Mutating an antibody Fv against a Campylobacterota XRE family transcriptional regulator

The site on this XRE family transcriptional regulator mixes charged and amide side chains with exposed nonpolar ones, spread over helices and their connecting loops. A binder has to cover the nonpolar patches while giving each polar group it buries a partner to replace water.

Target sequence: MPSKYTDDSLEEFHRRIGLNVKLAREQKGITQLELSNMLGYKSVSVVSKAELCIERKYFGIDHLYQIAKVLDIDICDLIRTD

Starting Fv: VH: QVQLQESGPGLVAPSQSLSITCTVSGFSLTDYVVNWVRQPPGKGLEWLGMILLNGNTRYNSALKSRLSISKDNSKSQVFLKMNSLHTDDTARYYCARAGVGGKMYWGQGTTVTVSS VL: DIVLTQSPASLSASVGETVTITCRASGNIDDELAWYQQKQGKSPQLLVYYASKLADGVPSRFSGSGSGTQYSLKINSLQPDDFGSYYCQHSFILPATFGGGTKLEIK

Predicted starting complex, target first:
């Protein structure tokens, strides 16, 4: 049975991480702009583009570390692709 | 049941200070950012500021010299203070929190009239 | 600060008509724009986010479009429940400013 999650592509991996960040942020009831401000960013662009993988912008490891700390969650919850 | 409710003075004289309390329920202020927004009669919405999880604040640059936002996490209350009121500060004042899917949870708002 | 200019400020229309409201930003906001509906005496309700994405439960007769500094909200086939005020808001940088609003009235 084909599944979009059986493809082992880097782009799909990044889409899953973006979705994980989105879900974690939304569970805290925090907007992308609010999260961006908590991370010390001037604009929403890093968060908004990386959540959606727009223009091939992705969360890097340093971003995920900071997000996990700010949201007080386990960084593994942001990386897990199940 | 996420709820926010504003409580304010109703009528205030010019040059005096405004204090509004936002009481929240159904969530913790240690987990969520709360925003303040106002709407003058017959006019549009104006973002005033916000208070972050850790208590740090951000303000609308045009108003920040007169604004102070604080909170008491244990009482589930967020406070807005505005000094040196003008009649132009007459508005309905709201507190609001973001939700899932971009939904905002707004309070009912409280009307403040600045008049002699 | 980014200023949002909405037009028109007011609009009269009949049930069944199609209307378009515009929002122009003083600088690029990169699709970080939302549309809200506000009924008299009520708090604002989200209709559209990220310029073109419908919020959950919003009828498909609402649609958002635009990019850069120019954005529009279109309401097809107006219903009686659609009359009220409409606001755009950007979320690109702080402060997250609002447009001046558009009052949509029944003709």
């Amino acid at each position: 049975m084909p599944s979009k999650y059986t493809d082992d592509s880097l782009e799909e991996f990044h889409r899953r991480i973006g979705l994980n960040v989105k879900l974690a942020r939304e569970q805290k009831g925090i907007t992308q702009l609010e999260l961006s401000n908590m991370l010390g960013y001037k604009s929403v662009s890093v968060v908004s583009k990386a959540e959606l993988c727009i223009e091939r912008k992705y969360f890097g490891i340093d971003h995920l570390y900071q997000i996990a700390k700010v949201l007080d969650i386990d960084i593994c919850d942001l990386i897990r692709t199940d | 049941q996420v709820q926010l409710q504003e409580s304010g003075p109703g009528l205030v004289a010019p040059s005096q200070s405004l204090s509004i309390t936002c009481t929240v329920s159904g969530f913790s202020l240690t987990d969520y950012v709360v925003n303040w927004v106002r709407q003058p009669p017959g006019k549009g919405l104006e973002w005033l500021g916000m208070i972050l999880l850790n208590g740090n604040t951000r303000y609308n640059s045009a108003l920040k010299s007169r604004l102070s936002i604080s909170k008491d996490n244990s009482k589930s209350q967020v406070f807005l203070k505005m000094n040196s009121l003008h009649t132009d500060d007459t508005a309905r004042y709201y507190c609001a929190r973001a939700g899932v899917g971009g939904k905002m949870y707004w309070g009912q708002g409280t009307t403040v009239t600045v008049s002699s | 600060d980014i200023v949002l200019t909405q037009s028109p400020a007011s609009l009269s229309a009949s049930v069944g008509e199609t209307v378009t409201i515009t929002c122009r930003a003083s600088g690029n906001i990169d699709d970080e724009l939302a549309w809200y509906q506000q009924k008299q005496g009520k708090s604002p309700q989200l209709l559209v986010y990220y310029a073109s994405k419908l919020a959950d439960g919003v009828p498909s007769r609402f649609s958002g479009s635009g990019s850069g500094t120019q954005y529009s909200l279109k309401i097809n086939s107006l219903q009686p429940d659609d009359f009220g005020s409409y606001y755009c808001q950007h979320s690109f940088i702080l402060p997250a400013t609002f447009g001046g609003g558009t009052k949509l009235e029944i003709k």

All structures and binding outcomes here are computed, and none has been measured. Binder residues are labelled VH or VL and numbered sequentially along each chain, not by an antibody scheme. Each round mutates the reference, meaning the best design so far.

1. VH R58D and VL L94Q go into the starting design. VH R58 hydrogen-bonds to target N37, and VL L94 rests against target L33 and N37. Carrying both, the binder is predicted to attach less firmly. No reliable pose emerges, so neither mutation can be singled out, and the reference stands.

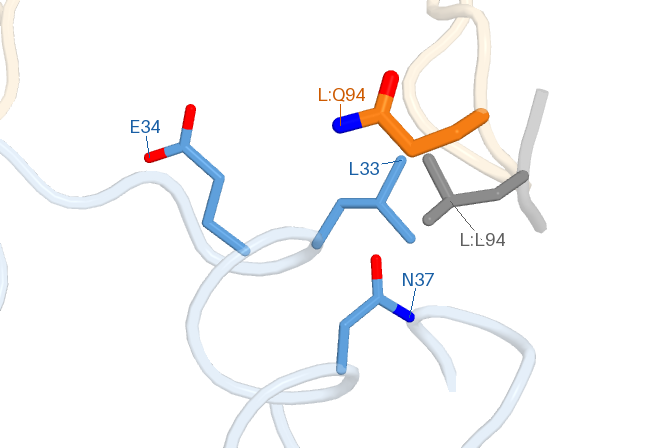
VL L94Q beside target L33, E34 and N37, with the old side chain gray, the new one orange and target residues blue. These views use one predicted model apiece and draw its polar contacts as dashes; a bond that most other predictions lack is treated as absent in the text.

2. VL E32Q removes the charge from a residue that touches target V44 and hydrogen-bonds to target S48. Predicted binding moves sharply upward, and the mutation is kept. VL Q32 still touches target V44 but now hydrogen-bonds to target Q32. An amide can donate as well as accept hydrogen bonds and is cheaper to bury than a carboxylate, which may outweigh losses elsewhere, including the salt bridge from VL D30 to target K49.

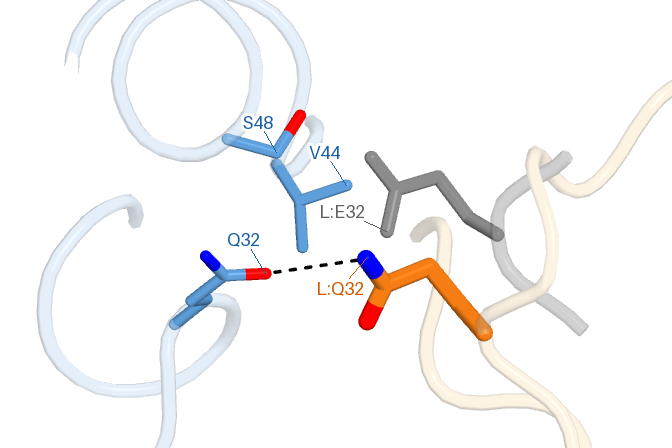
VL E32Q with target Q32, V44 and S48.

3. VH V100P is paired with VL S91L. The valine lies against target Q27, while the serine only grazes target L33 and V44. The computed result is an improvement, and both carry forward. VH P100 meets target G29, VL L91 covers target L33, and hydrogen bonds appear from VH Y32 to the target K28 backbone and from VL Y50 to target R25. A stiffer loop or better nonpolar contact could be responsible.

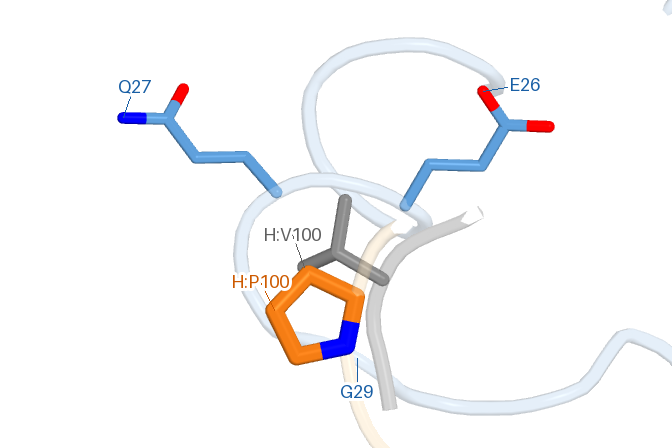
VH V100P with target E26, Q27 and G29.

4. VH G101Y comes with VL F92Y. The glycine has no lasting contact, and the phenylalanine holds target V44 through packing and a backbone hydrogen bond. This variant is a stronger predicted binder and becomes the reference. VH Y101 lies against target E26 and Q27 and pairs with the target E26 backbone, while VL Y92 keeps the old contacts. That suggests a larger role for VH Y101, though neither mutation is tested alone.

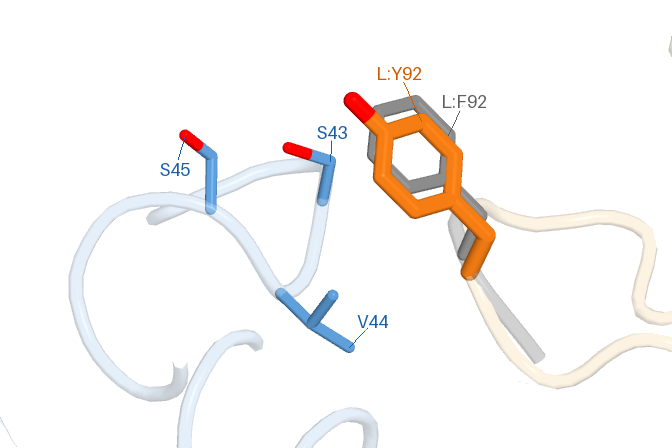
VL F92Y with target S43, V44 and S45.

5. VH Y32H shrinks a ring that leans on target K28 and hydrogen-bonds to its backbone. With it, the binder is expected to attach about as firmly, so the reference stays. Histidine keeps the hydrogen bond but loses the packing, which therefore seems dispensable.

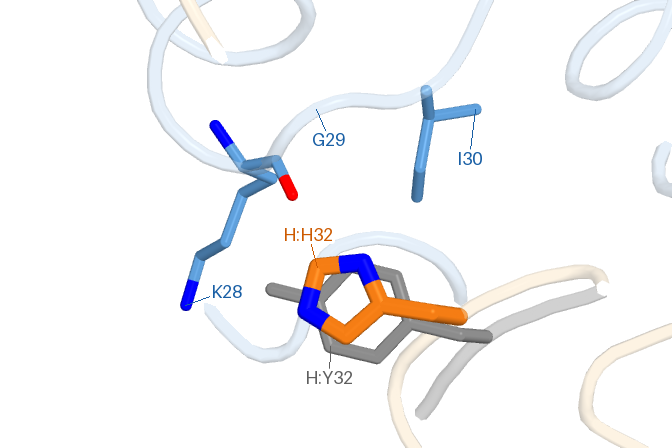
VH Y32H with target K28, G29 and I30.

6. VL L94P alters the CDR-L3 leucine resting on target L33. Modelled binding falls steeply, and the mutation is set aside. The complex has no dependable pose. Proline restricts the backbone and may reshape the loop unfavorably in this background.

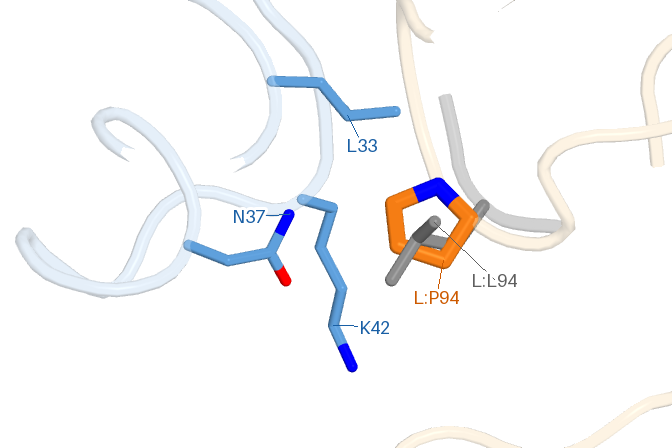
VL L94P laid onto the earlier pose, with target L33, N37 and K42.

7. VH D31S, VH Y32H and VL L94P are combined. The aspartate sits near the like-charged target D72, the tyrosine engages target K28, and the leucine touches target L33. The prediction is an improvement, and all three are kept. VH S31 brushes target I30, VH H32 contacts it while retaining the bond to the target K28 backbone, and VL P94 rests on target L33. Relief of charge repulsion is a plausible contributor, but the contacts do not explain why proline is now tolerated. The single mutations are a poor guide to this combination.

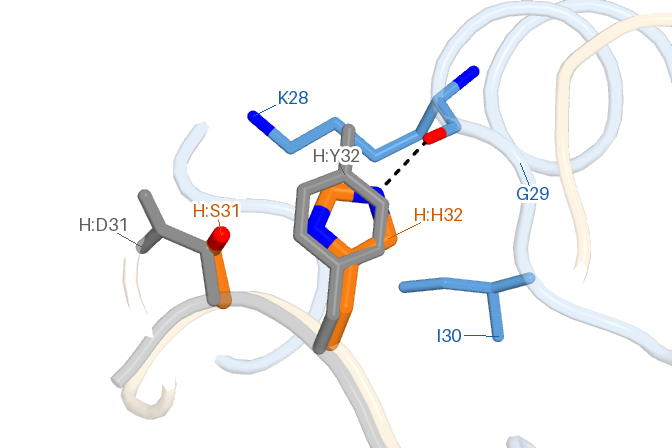
VH Y32H and VH D31S with target K28, G29 and I30.

8. VH G99L adds a side chain where CDR-H3 skims target E26 and G29. The variant is a much weaker predicted binder and is dropped. No convincing pose is found. Leucine may not fit, or the loop may need backbone angles that suit glycine.

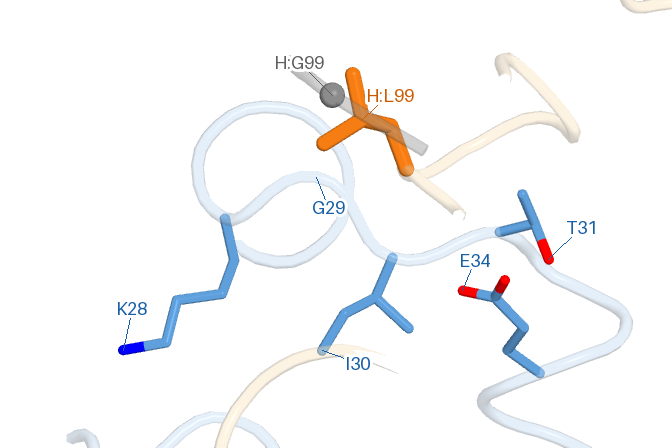
VH G99L laid onto the earlier pose, with target K28, G29, I30, T31 and E34.

9. VH H32Y, VH A98L and VL I93T enter together. The histidine engages target K28 and I30, the alanine grazes target G29, T31 and E34, and the isoleucine lies on target K42 and S43. So mutated, the binder is predicted to attach far less firmly, and the reference holds. The pose is uncertain. Crowding by VH L98 is possible, as is lost packing at VL 93, and the design also repeats the pairing of VH Y32 with VL P94 from round 6.

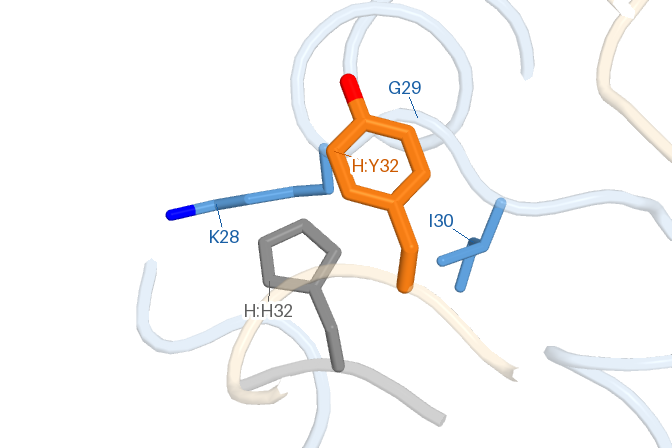
VH H32Y with target K28, G29 and I30.

10. VH V33A and VH R58F replace a valine touching target E34 and an arginine hydrogen-bonded to target N37. Predicted binding stays about level, and neither is adopted. Alanine still reaches target E34, and phenylalanine lies against target N37. The hydrogen bond from VH N35 to target E34 and some neighboring packing disappear, perhaps offset by VH L52 now touching that glutamate.

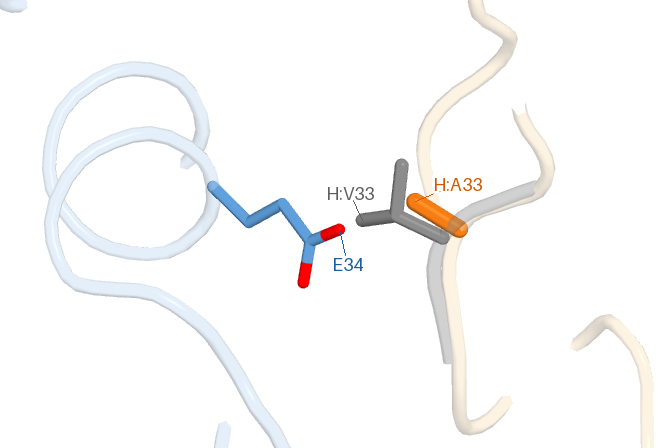
VH V33A with target E34.

11. VH L52R accompanies VH Y101L. The leucine covers target N37 and M38, and the tyrosine covers target E26 and Q27. The computed result is a large setback, and both are discarded. With no trustworthy pose, a buried charge and the loss of the ring are both candidate causes.

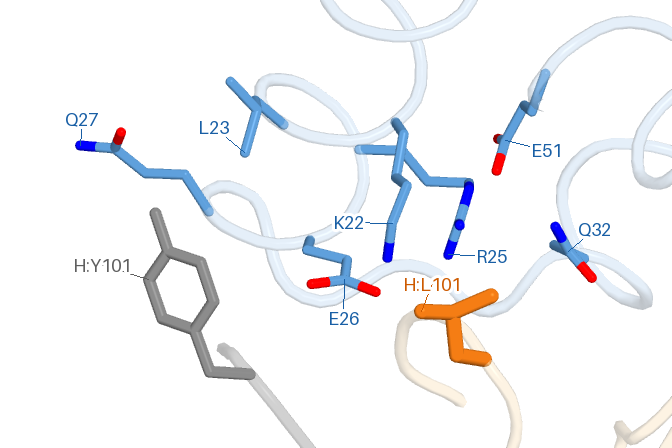
VH Y101L laid onto the earlier pose, with target K22, L23, R25, E26, Q27, Q32 and E51.

12. VH R58F is joined by VH M104V. The arginine bonds to target N37, while the methionine has no persistent target contact. This variant is a far weaker modelled binder and is not kept. Its pose is unresolved. Since VH F58 is tolerated in round 10, suspicion falls on VH V104, which may disturb the support of CDR-H3.

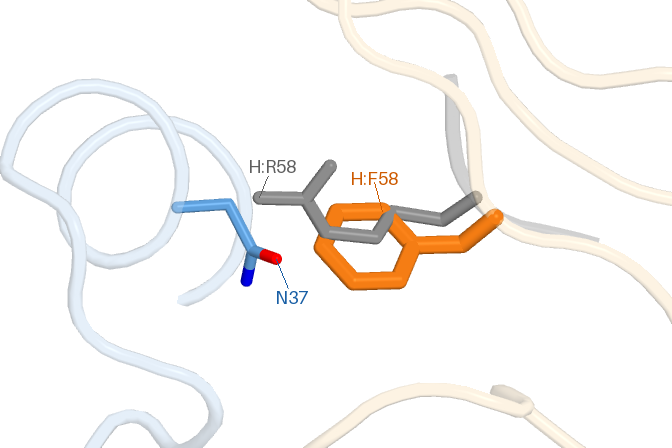
VH R58F laid onto the earlier pose, with target N37.

13. VL A96V enlarges a residue that just reaches target L33. The binder is expected to attach with roughly equal firmness, leaving the reference unchanged. Valine also makes only glancing contact. A new hydrogen bond from VL Y92 to target S45 may balance the lost contacts of VH N35 with target E34 and VH M50 with target N37.

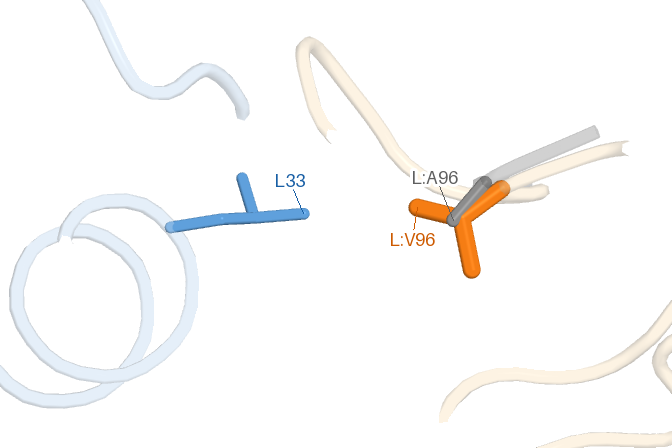
VL A96V with target L33.

14. VH H32E and VH L52I change the histidine at target K28 and I30 and the leucine at target N37 and M38. Predicted binding heads sharply downward, and neither is retained. No pose is well defined. Glutamate may restore repulsion in CDR-H1, or the branching of isoleucine may fit poorly.

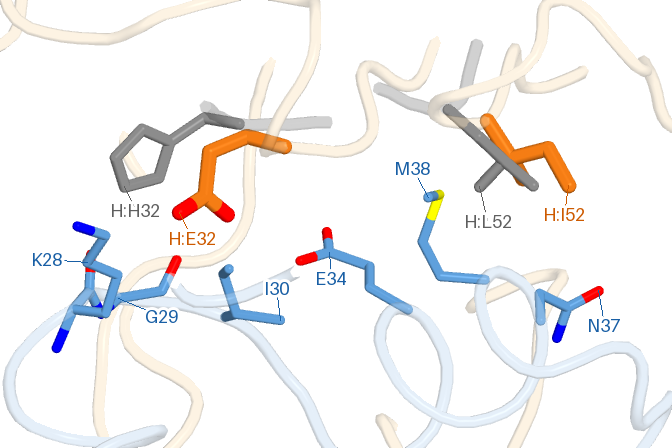
VH L52I and VH H32E laid onto the earlier pose, with target K28, G29, I30, E34, N37 and M38.

15. VH L52S alone replaces the leucine lying on target N37 and M38. The prediction is a large setback, so leucine stays. The binder cannot be placed with confidence. Every variant replacing this leucine fares badly, which suggests that both its shape and its nonpolar bulk matter.

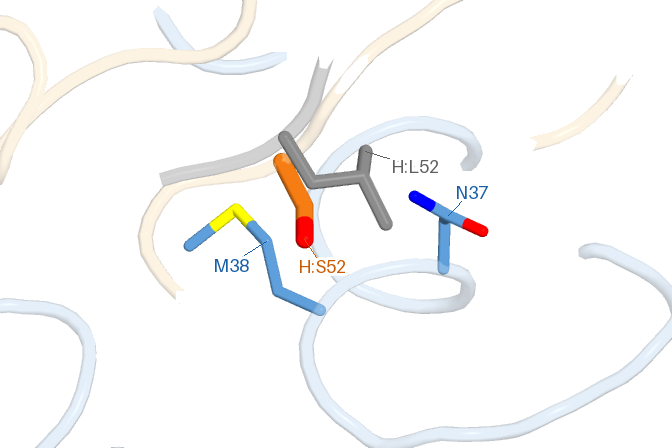
VH L52S with target N37 and M38.

16. VH H32E, VH A98S and VH Y101N are made together. The histidine engages target K28 and I30, the alanine skims target G29, T31 and E34, and the tyrosine holds target E26 and Q27. The variant is a much weaker predicted binder and is rejected. VH S98 gains a hydrogen bond to target E34 as VH N35 loses its own, while VH E32 and VH N101 hardly reach the target. Losing both rings and their backbone hydrogen bonds probably outweighs the new contacts.

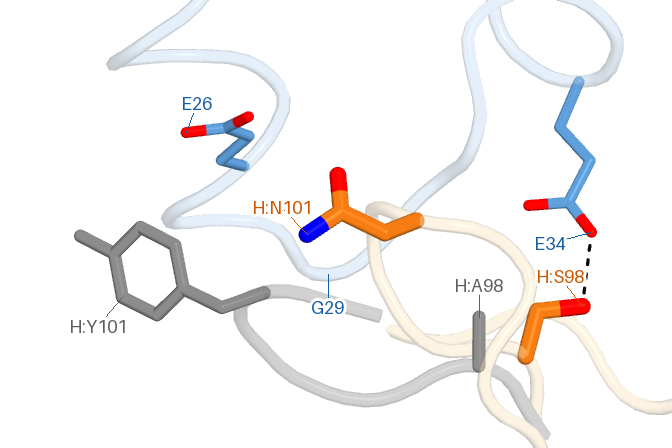
VH Y101N and VH A98S, with the old binder laid onto the new pose, beside target E26, G29 and E34.

The best design is the one from round 7, with a confidently modelled interface and far better predicted binding than the start. It carries VH D31S, Y32H, V100P and G101Y, and VL E32Q, S91L, F92Y and L94P.

Final Fv: VH: QVQLQESGPGLVAPSQSLSITCTVSGFSLTSHVVNWVRQPPGKGLEWLGMILLNGNTRYNSALKSRLSISKDNSKSQVFLKMNSLHTDDTARYYCARAGPYGKMYWGQGTTVTVSS VL: DIVLTQSPASLSASVGETVTITCRASGNIDDQLAWYQQKQGKSPQLLVYYASKLADGVPSRFSGSGSGTQYSLKINSLQPDDFGSYYCQHLYIPPATFGGGTKLEIK

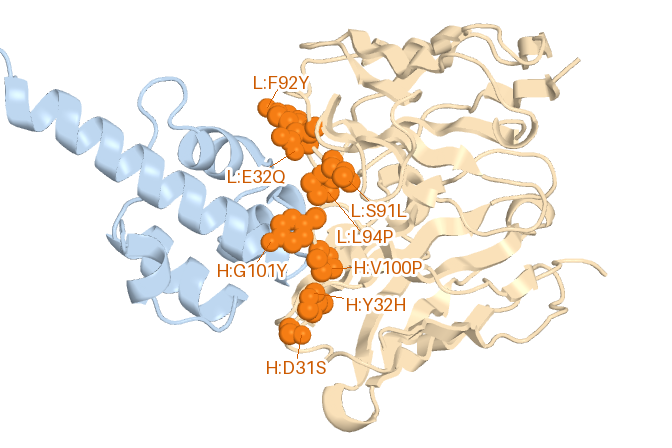
The final complex, with the target pale blue, the binder pale orange and side chains that differ from the start as orange spheres.

The predictions most clearly favor a neutral amide at VL 32, facing target Q32 and V44, and leucine at VH 52, over target N37 and M38. Combined mutations support proline at VH 100 and tyrosine at VH 101 along target E26 and Q27, a hydrogen-bonding ring at VH 32 for the target K28 backbone, and nonpolar CDR-L3 residues near target L33. An aromatic residue at VL 92 holds target V44 in the models. The hydrogen bonds from VH N35 and VH R58 look more replaceable.

The predictions disfavor bulk at VH 99 and, less certainly, bulk at VH 98, acidic residues at VH 31 and 32, and valine at VH 104. Proline at VL 94 is favored only in the company of VH S31 and H32, so it should not be assumed to transfer alone.